# Changing a nanobody against a DUF2750 domain-containing protein

Target, a DUF2750 domain-containing protein from Gammaproteobacteria: MSMKKIHELEVKAFSQLTNKQRYNYFVTKVFEWKSVWGLADQDGWVVTEMGEDIIFPLWPAEPFAEKCQINDWQQTQTKEIEFDELINVVLPDLAEDNVKVATFIVPGSDQCGVLPAQELLNDFLTLQEQEKSKEANAASSE

Starting nanobody, numbered sequentially along its chain: DVQLVESGGGLVQPGGSLRLSCAASESFLDSDMMAWYRQGPGEQRELVAVIIPDGTTLYADSVKGRFTISRDNAKNMVYLLMSNLRPEDTAVYYCNRLFHEPWGQGTQVTVSS

All structures and outcomes here were computed, and none has been tested in the laboratory.

## Mutant 1

Leucine in place of Asp32, in the nanobody's CDR1, was predicted to strengthen binding, and this became the working design. Neither residue touched the target steadily, so any benefit was probably indirect. Elsewhere, the backbone of nanobody Phe99 gained a hydrogen bond to target Tyr25, and nanobody Lys64 no longer lay near the like-charged target Lys12.

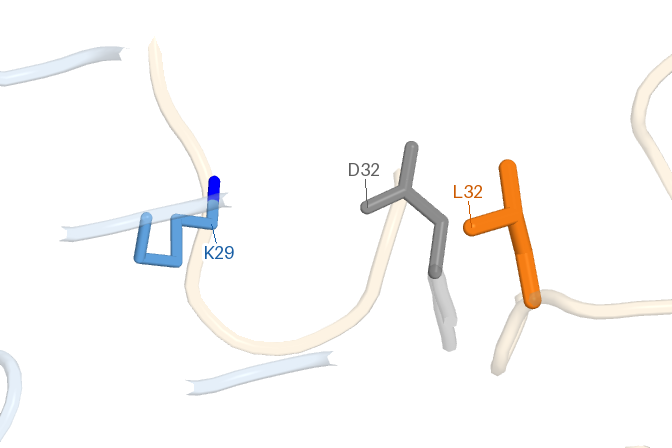
Leucine (orange) in place of Asp32 (gray), with target Lys29 (blue). In every panel, a dashed line is a polar contact in that particular model; the discussion ignores those that don't recur across predictions.

## Mutant 2

Asparagine in place of Leu32 left predicted affinity about the same, and leucine stayed. Asparagine also made no steady contact. Its matching leucine suggests that shedding aspartate's charge had mattered more than adding a hydrophobic group.

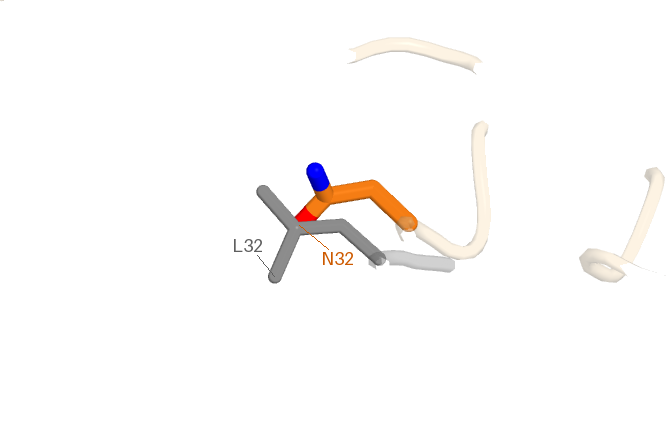
Asparagine in place of Leu32, with no target residue near enough to draw.

## Mutant 3

With valine in place of Leu98, in CDR3, predicted affinity rose, and the change was kept. Both residues rested against target Glu10 and Phe14. The shorter side chain may have let the surfaces settle closer, since nanobody Met33, Pro53 and Glu101 gained contacts with target Ala13, Leu17 and Met1, respectively.

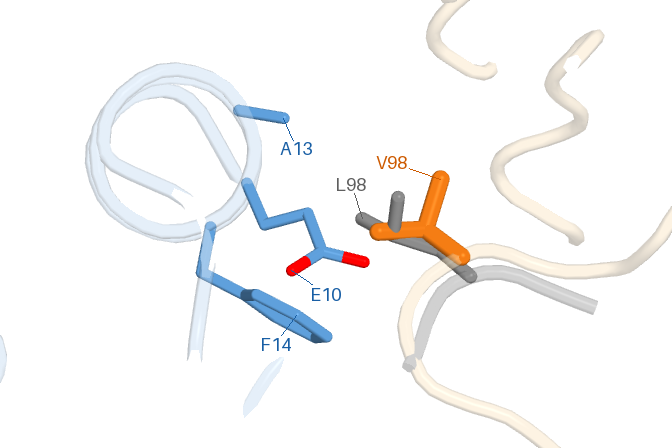
Valine in place of Leu98, with target Glu10, Ala13 and Phe14.

## Mutant 4

Isoleucine in place of Leu58, phenylalanine in place of Tyr59, leucine in place of Val98 and tyrosine in place of Phe99 were together predicted to impair binding severely. None was kept. Tyr99 hydrogen-bonded to the backbone of target Lys4, but positions 98 and 99 both lost target Glu10, and nanobody Pro53 lost target Leu17. No single change could be blamed from this mutant alone.

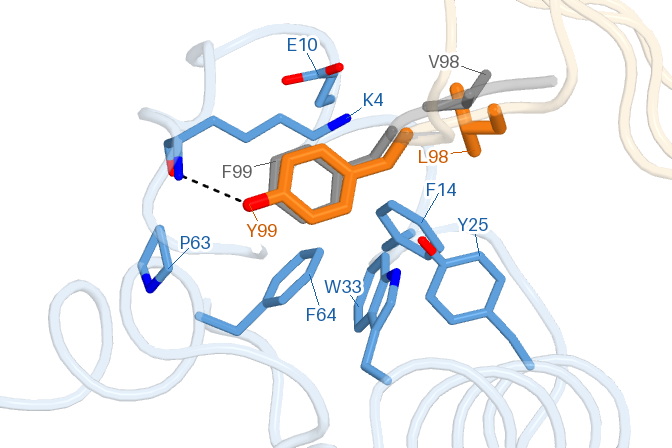
Tyrosine in place of Phe99 and leucine in place of Val98, with target residues including Lys4, Glu10 and Phe14.

## Mutant 5

Phenylalanine in place of Tyr59, in CDR2, made no clear difference to predicted binding and was not adopted. Either ring only grazed target Leu9, so the hydroxyl seemed dispensable. Nanobody Glu101 gained a salt bridge to target Lys4, while some packing was lost elsewhere.

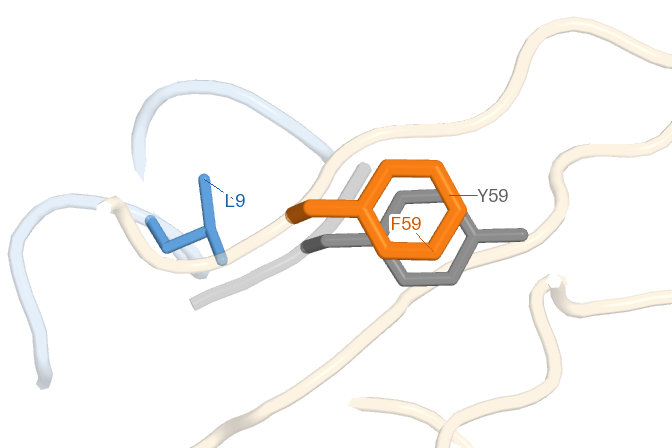
Phenylalanine in place of Tyr59, with target Leu9.

## Mutant 6

Arginine in place of Ile52, isoleucine in place of Thr56, phenylalanine in place of Leu58 and tryptophan in place of Tyr59 were computed to be highly unfavorable and were discarded. The original CDR2 residues had lain along the target helix bearing Leu9, Lys12, Ala13 and Gln16. Added bulk and charge may have disrupted that fit, but the mutant could not be placed reliably enough to tell.

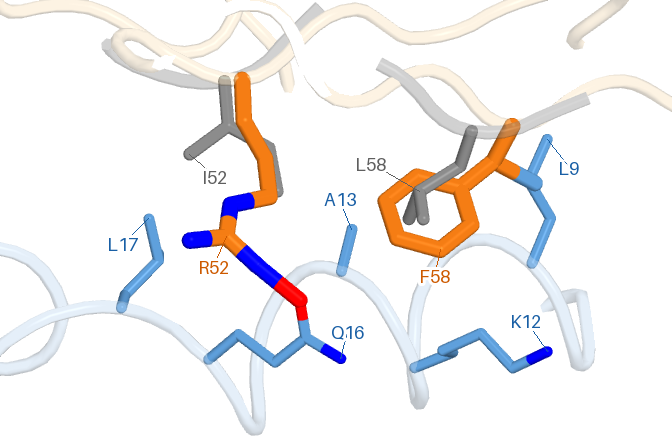
Phenylalanine in place of Leu58 and arginine in place of Ile52, with target Leu9, Lys12, Ala13, Gln16 and Leu17.

## Mutant 7

A mutant with isoleucine in place of Val50, asparagine in place of Leu58, histidine in place of Phe99 and tyrosine in place of Glu101 was predicted to bind far worse and was set aside. His99 hydrogen-bonded to target Glu10 and Tyr25 but gave up phenylalanine's contacts with Ile6, Trp33, Ala61 and Phe64. Asn58 lost target Leu9 and Ala13, and nanobody Tyr37 lost its hydrogen bond to target Glu10. New polar bonds and extra packing by Ile50 apparently could not repay these losses.

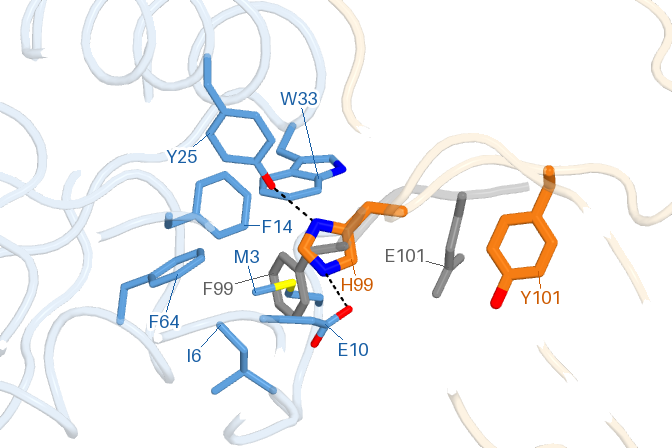
Histidine in place of Phe99 and tyrosine in place of Glu101, with target residues including Ile6, Glu10, Tyr25, Trp33 and Phe64.

## Mutant 8

Arginine in place of Leu58 was predicted to weaken binding, so leucine remained. Arginine hydrogen-bonded to target Gln16, but it lost Leu9 and Ala13 and brought a positive charge beside Lys12. Repulsion and lost hydrophobic contact probably outweighed the new bond.

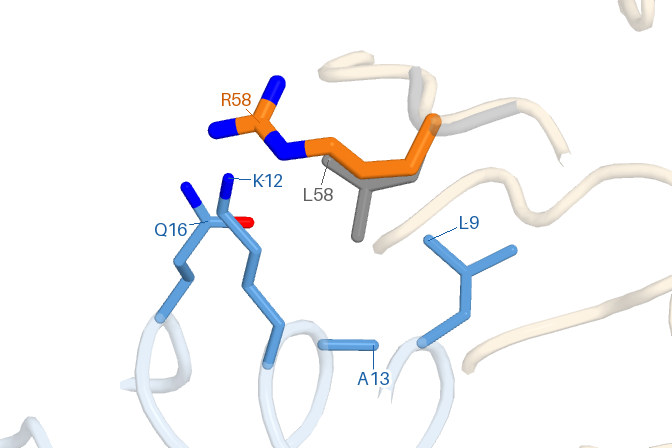
Arginine in place of Leu58, with target Leu9, Lys12, Ala13 and Gln16.

## Mutant 9

Methionine in place of Leu58 was computed to be roughly neutral and was not carried forward. Uncharged and flexible, it preserved leucine's contacts with target Leu9, Lys12 and Ala13. It also reached Gln16, to no evident benefit.

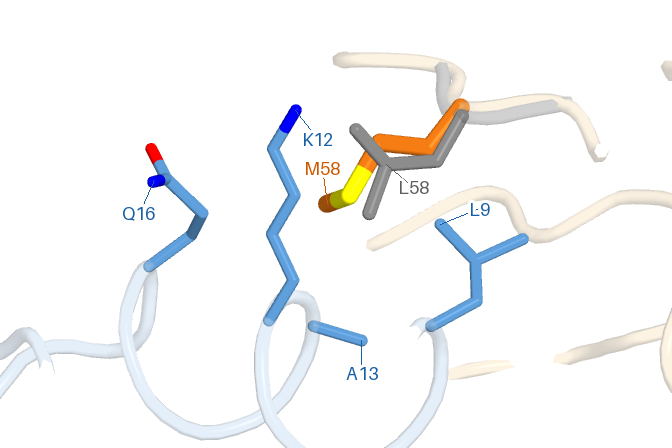
Methionine in place of Leu58, with target Leu9, Lys12, Ala13 and Gln16.

## Mutant 10

With valine in place of Leu58, arginine in place of Tyr59, asparagine in place of Phe99 and phenylalanine in place of Glu101, predicted affinity fell sharply, and the working design stood. No trustworthy binding arrangement emerged. Removing the ring that had nestled among target Phe14, Trp33 and Phe64 was a plausible cause, though it was not isolated.

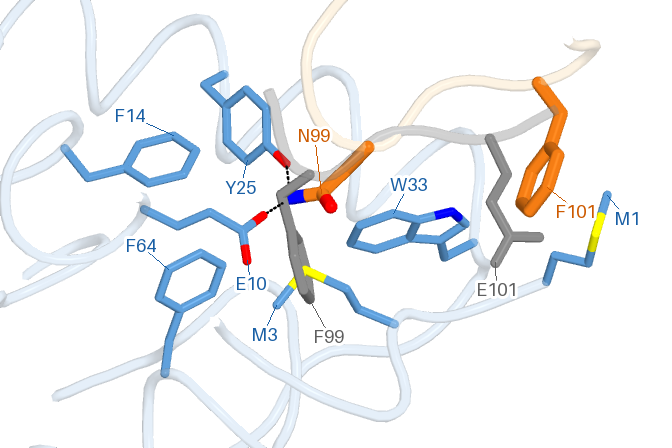
Asparagine in place of Phe99 and phenylalanine in place of Glu101, with target residues including Met1, Phe14, Trp33 and Phe64.

## Mutant 11

Asparagine in place of Leu32, threonine in place of Pro53, tyrosine in place of Phe99 and aspartate in place of His100 were predicted to improve binding, and all entered the working design. Tyr99 retained most of phenylalanine's packing and added a hydrogen bond to the backbone of target Met3. Asp100 turned a hydrogen bond with target Lys29 into a salt bridge, though it sat near the like-charged target Glu32. Asn32 met target Gln21, which Thr53 only brushed, and proline's contact with target Leu17 was lost. The new polar interactions may have helped, but the credit belonged to the set.

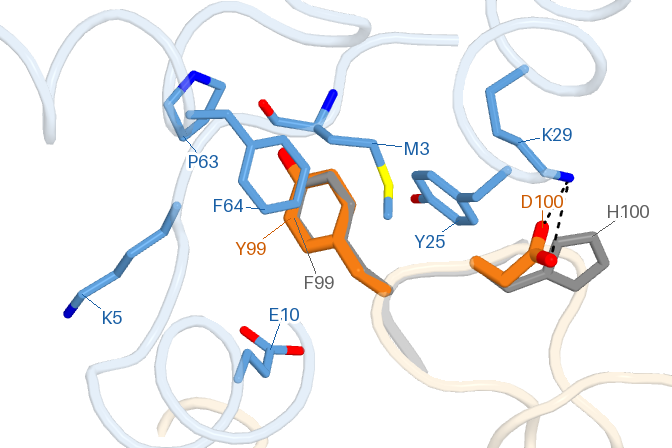
Tyrosine in place of Phe99 and aspartate in place of His100, with target residues including Met3, Tyr25, Lys29 and Phe64.

## Mutant 12

Tyrosine in place of Met33, in CDR1, was predicted to weaken binding greatly and was rejected. Methionine had fitted against target Ala13, Phe14 and Leu17, whereas tyrosine reached only the latter two. A rigid ring with a polar tip may suit this hydrophobic patch less well than a pliable chain.

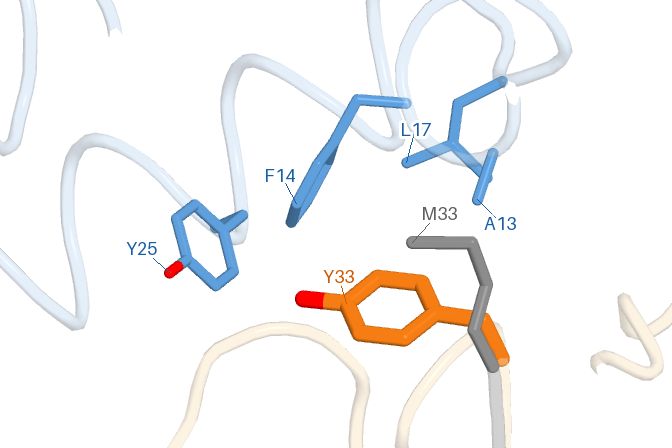
Tyrosine in place of Met33, with target Ala13, Phe14, Leu17 and Tyr25.

## Mutant 13

Predicted affinity fell with alanine in place of Val98, so valine stayed. Alanine still touched target Phe14 but lost Glu10, probably leaving the site underfilled. New backbone hydrogen bonds from nanobody Tyr99 and Asp100 to target Lys4 apparently did not compensate.

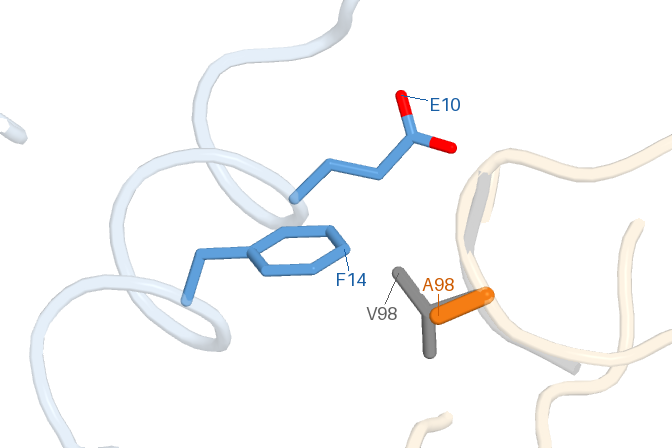
Alanine in place of Val98, with target Glu10 and Phe14.

## Mutant 14

Isoleucine in place of Leu58 was predicted to bind about equally well, and leucine was retained. Isoleucine added target Leu9 and Gln16 to the contacts leucine now made with Lys12 and Ala13. As with methionine, touching more residues brought no clear gain.

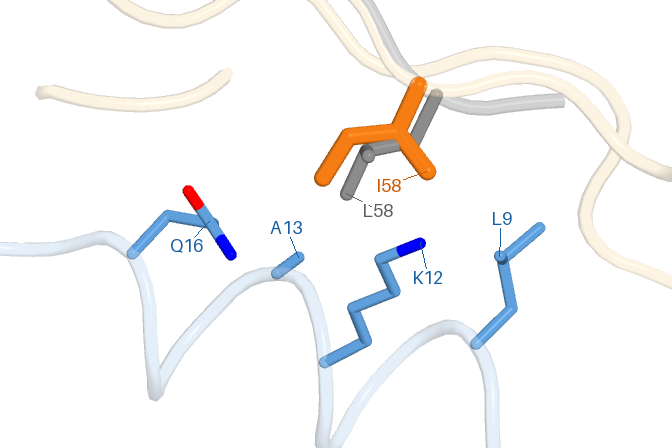
Isoleucine in place of Leu58, with target Leu9, Lys12, Ala13 and Gln16.

## Mutant 15

Glutamate in place of Asn32, leucine in place of Val98, phenylalanine in place of Tyr99 and asparagine in place of Asp100 were computed to be unfavorable and were dropped. Position 99 lost its hydrogen bonds to target Met3 and Tyr25, position 100 its salt bridge to target Lys29, and position 98 its contact with target Glu10. Any of these could have contributed.

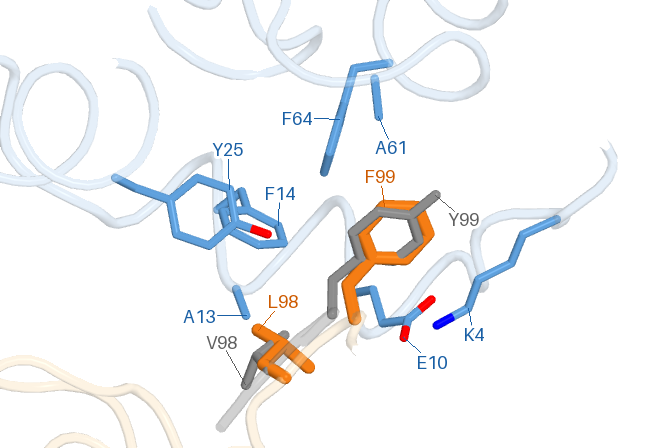
Phenylalanine in place of Tyr99 and leucine in place of Val98, with target residues including Glu10, Phe14, Tyr25 and Phe64.

## Mutant 16

Tryptophan in place of Leu58 neither raised nor lowered predicted affinity appreciably, leaving the working design as it was. The large ring lay against target Leu9, Lys12 and Ala13, suggesting that this site had room to spare.

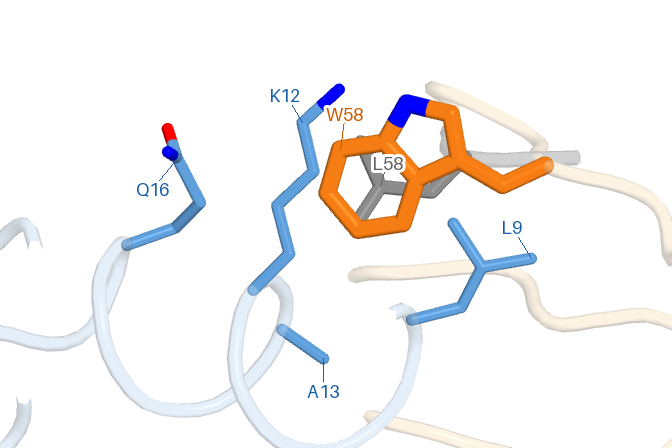
Tryptophan in place of Leu58, with target Leu9, Lys12, Ala13 and Gln16.

## Mutant 17

Leucine in place of Val98 was predicted to impair binding badly, and valine was kept. Leucine still touched target Glu10 and Phe14, but nanobody Met33 lost target Ala13, and nanobody Ile52 lost target Gln16. The longer side chain may have pushed its neighbors off the helix, and may likewise have hurt mutants 4 and 15.

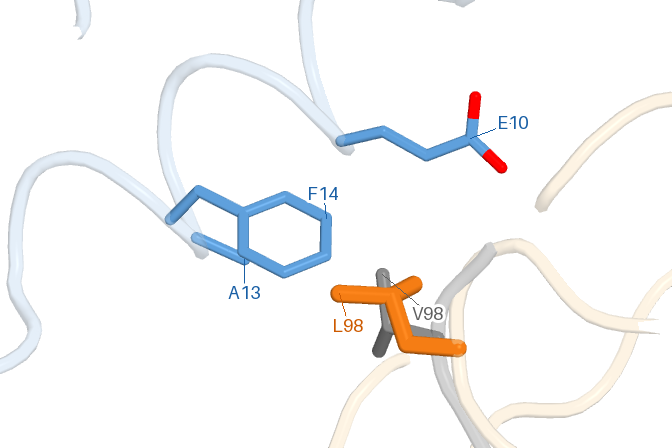
Leucine in place of Val98, with target Glu10, Ala13 and Phe14.

## What the target wants from a binder

Mutant 11 was the best design overall, with a confidently modelled interface and far better predicted binding than the starting nanobody. It differed from the start by Asn32, Thr53, Val98, Tyr99 and Asp100.

Final sequence: DVQLVESGGGLVQPGGSLRLSCAASESFLDSNMMAWYRQGPGEQRELVAVIITDGTTLYADSVKGRFTISRDNAKNMVYLLMSNLRPEDTAVYYCNRVYDEPWGQGTQVTVSS

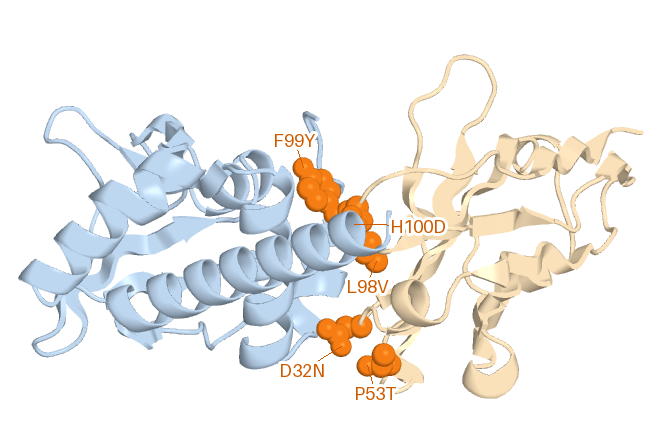
The final complex, with the target pale blue, the nanobody pale orange and the changed side chains as orange spheres.

The predictions favored a close fit in CDR3. Against target Glu10 and Phe14, nanobody position 98 did best with valine, leucine seeming too long and alanine too short. Position 99 appeared to need phenylalanine or tyrosine among target Ile6, Phe14, Trp33 and Phe64. Tyr99, and Asp100 paired with target Lys29, were favored only as part of a combination.

Along the target helix, the predictions preferred methionine to tyrosine at nanobody position 33 and accepted varied hydrophobic residues at 58. Framework Tyr37 and Leu47, never varied, also met this helix at target Glu10. Uncharged residues fared best at nanobody position 32.

The predictions argued against placing a positive charge beside target Lys12, crowding target Phe14, or trading hydrophobic packing for hydrogen bonds.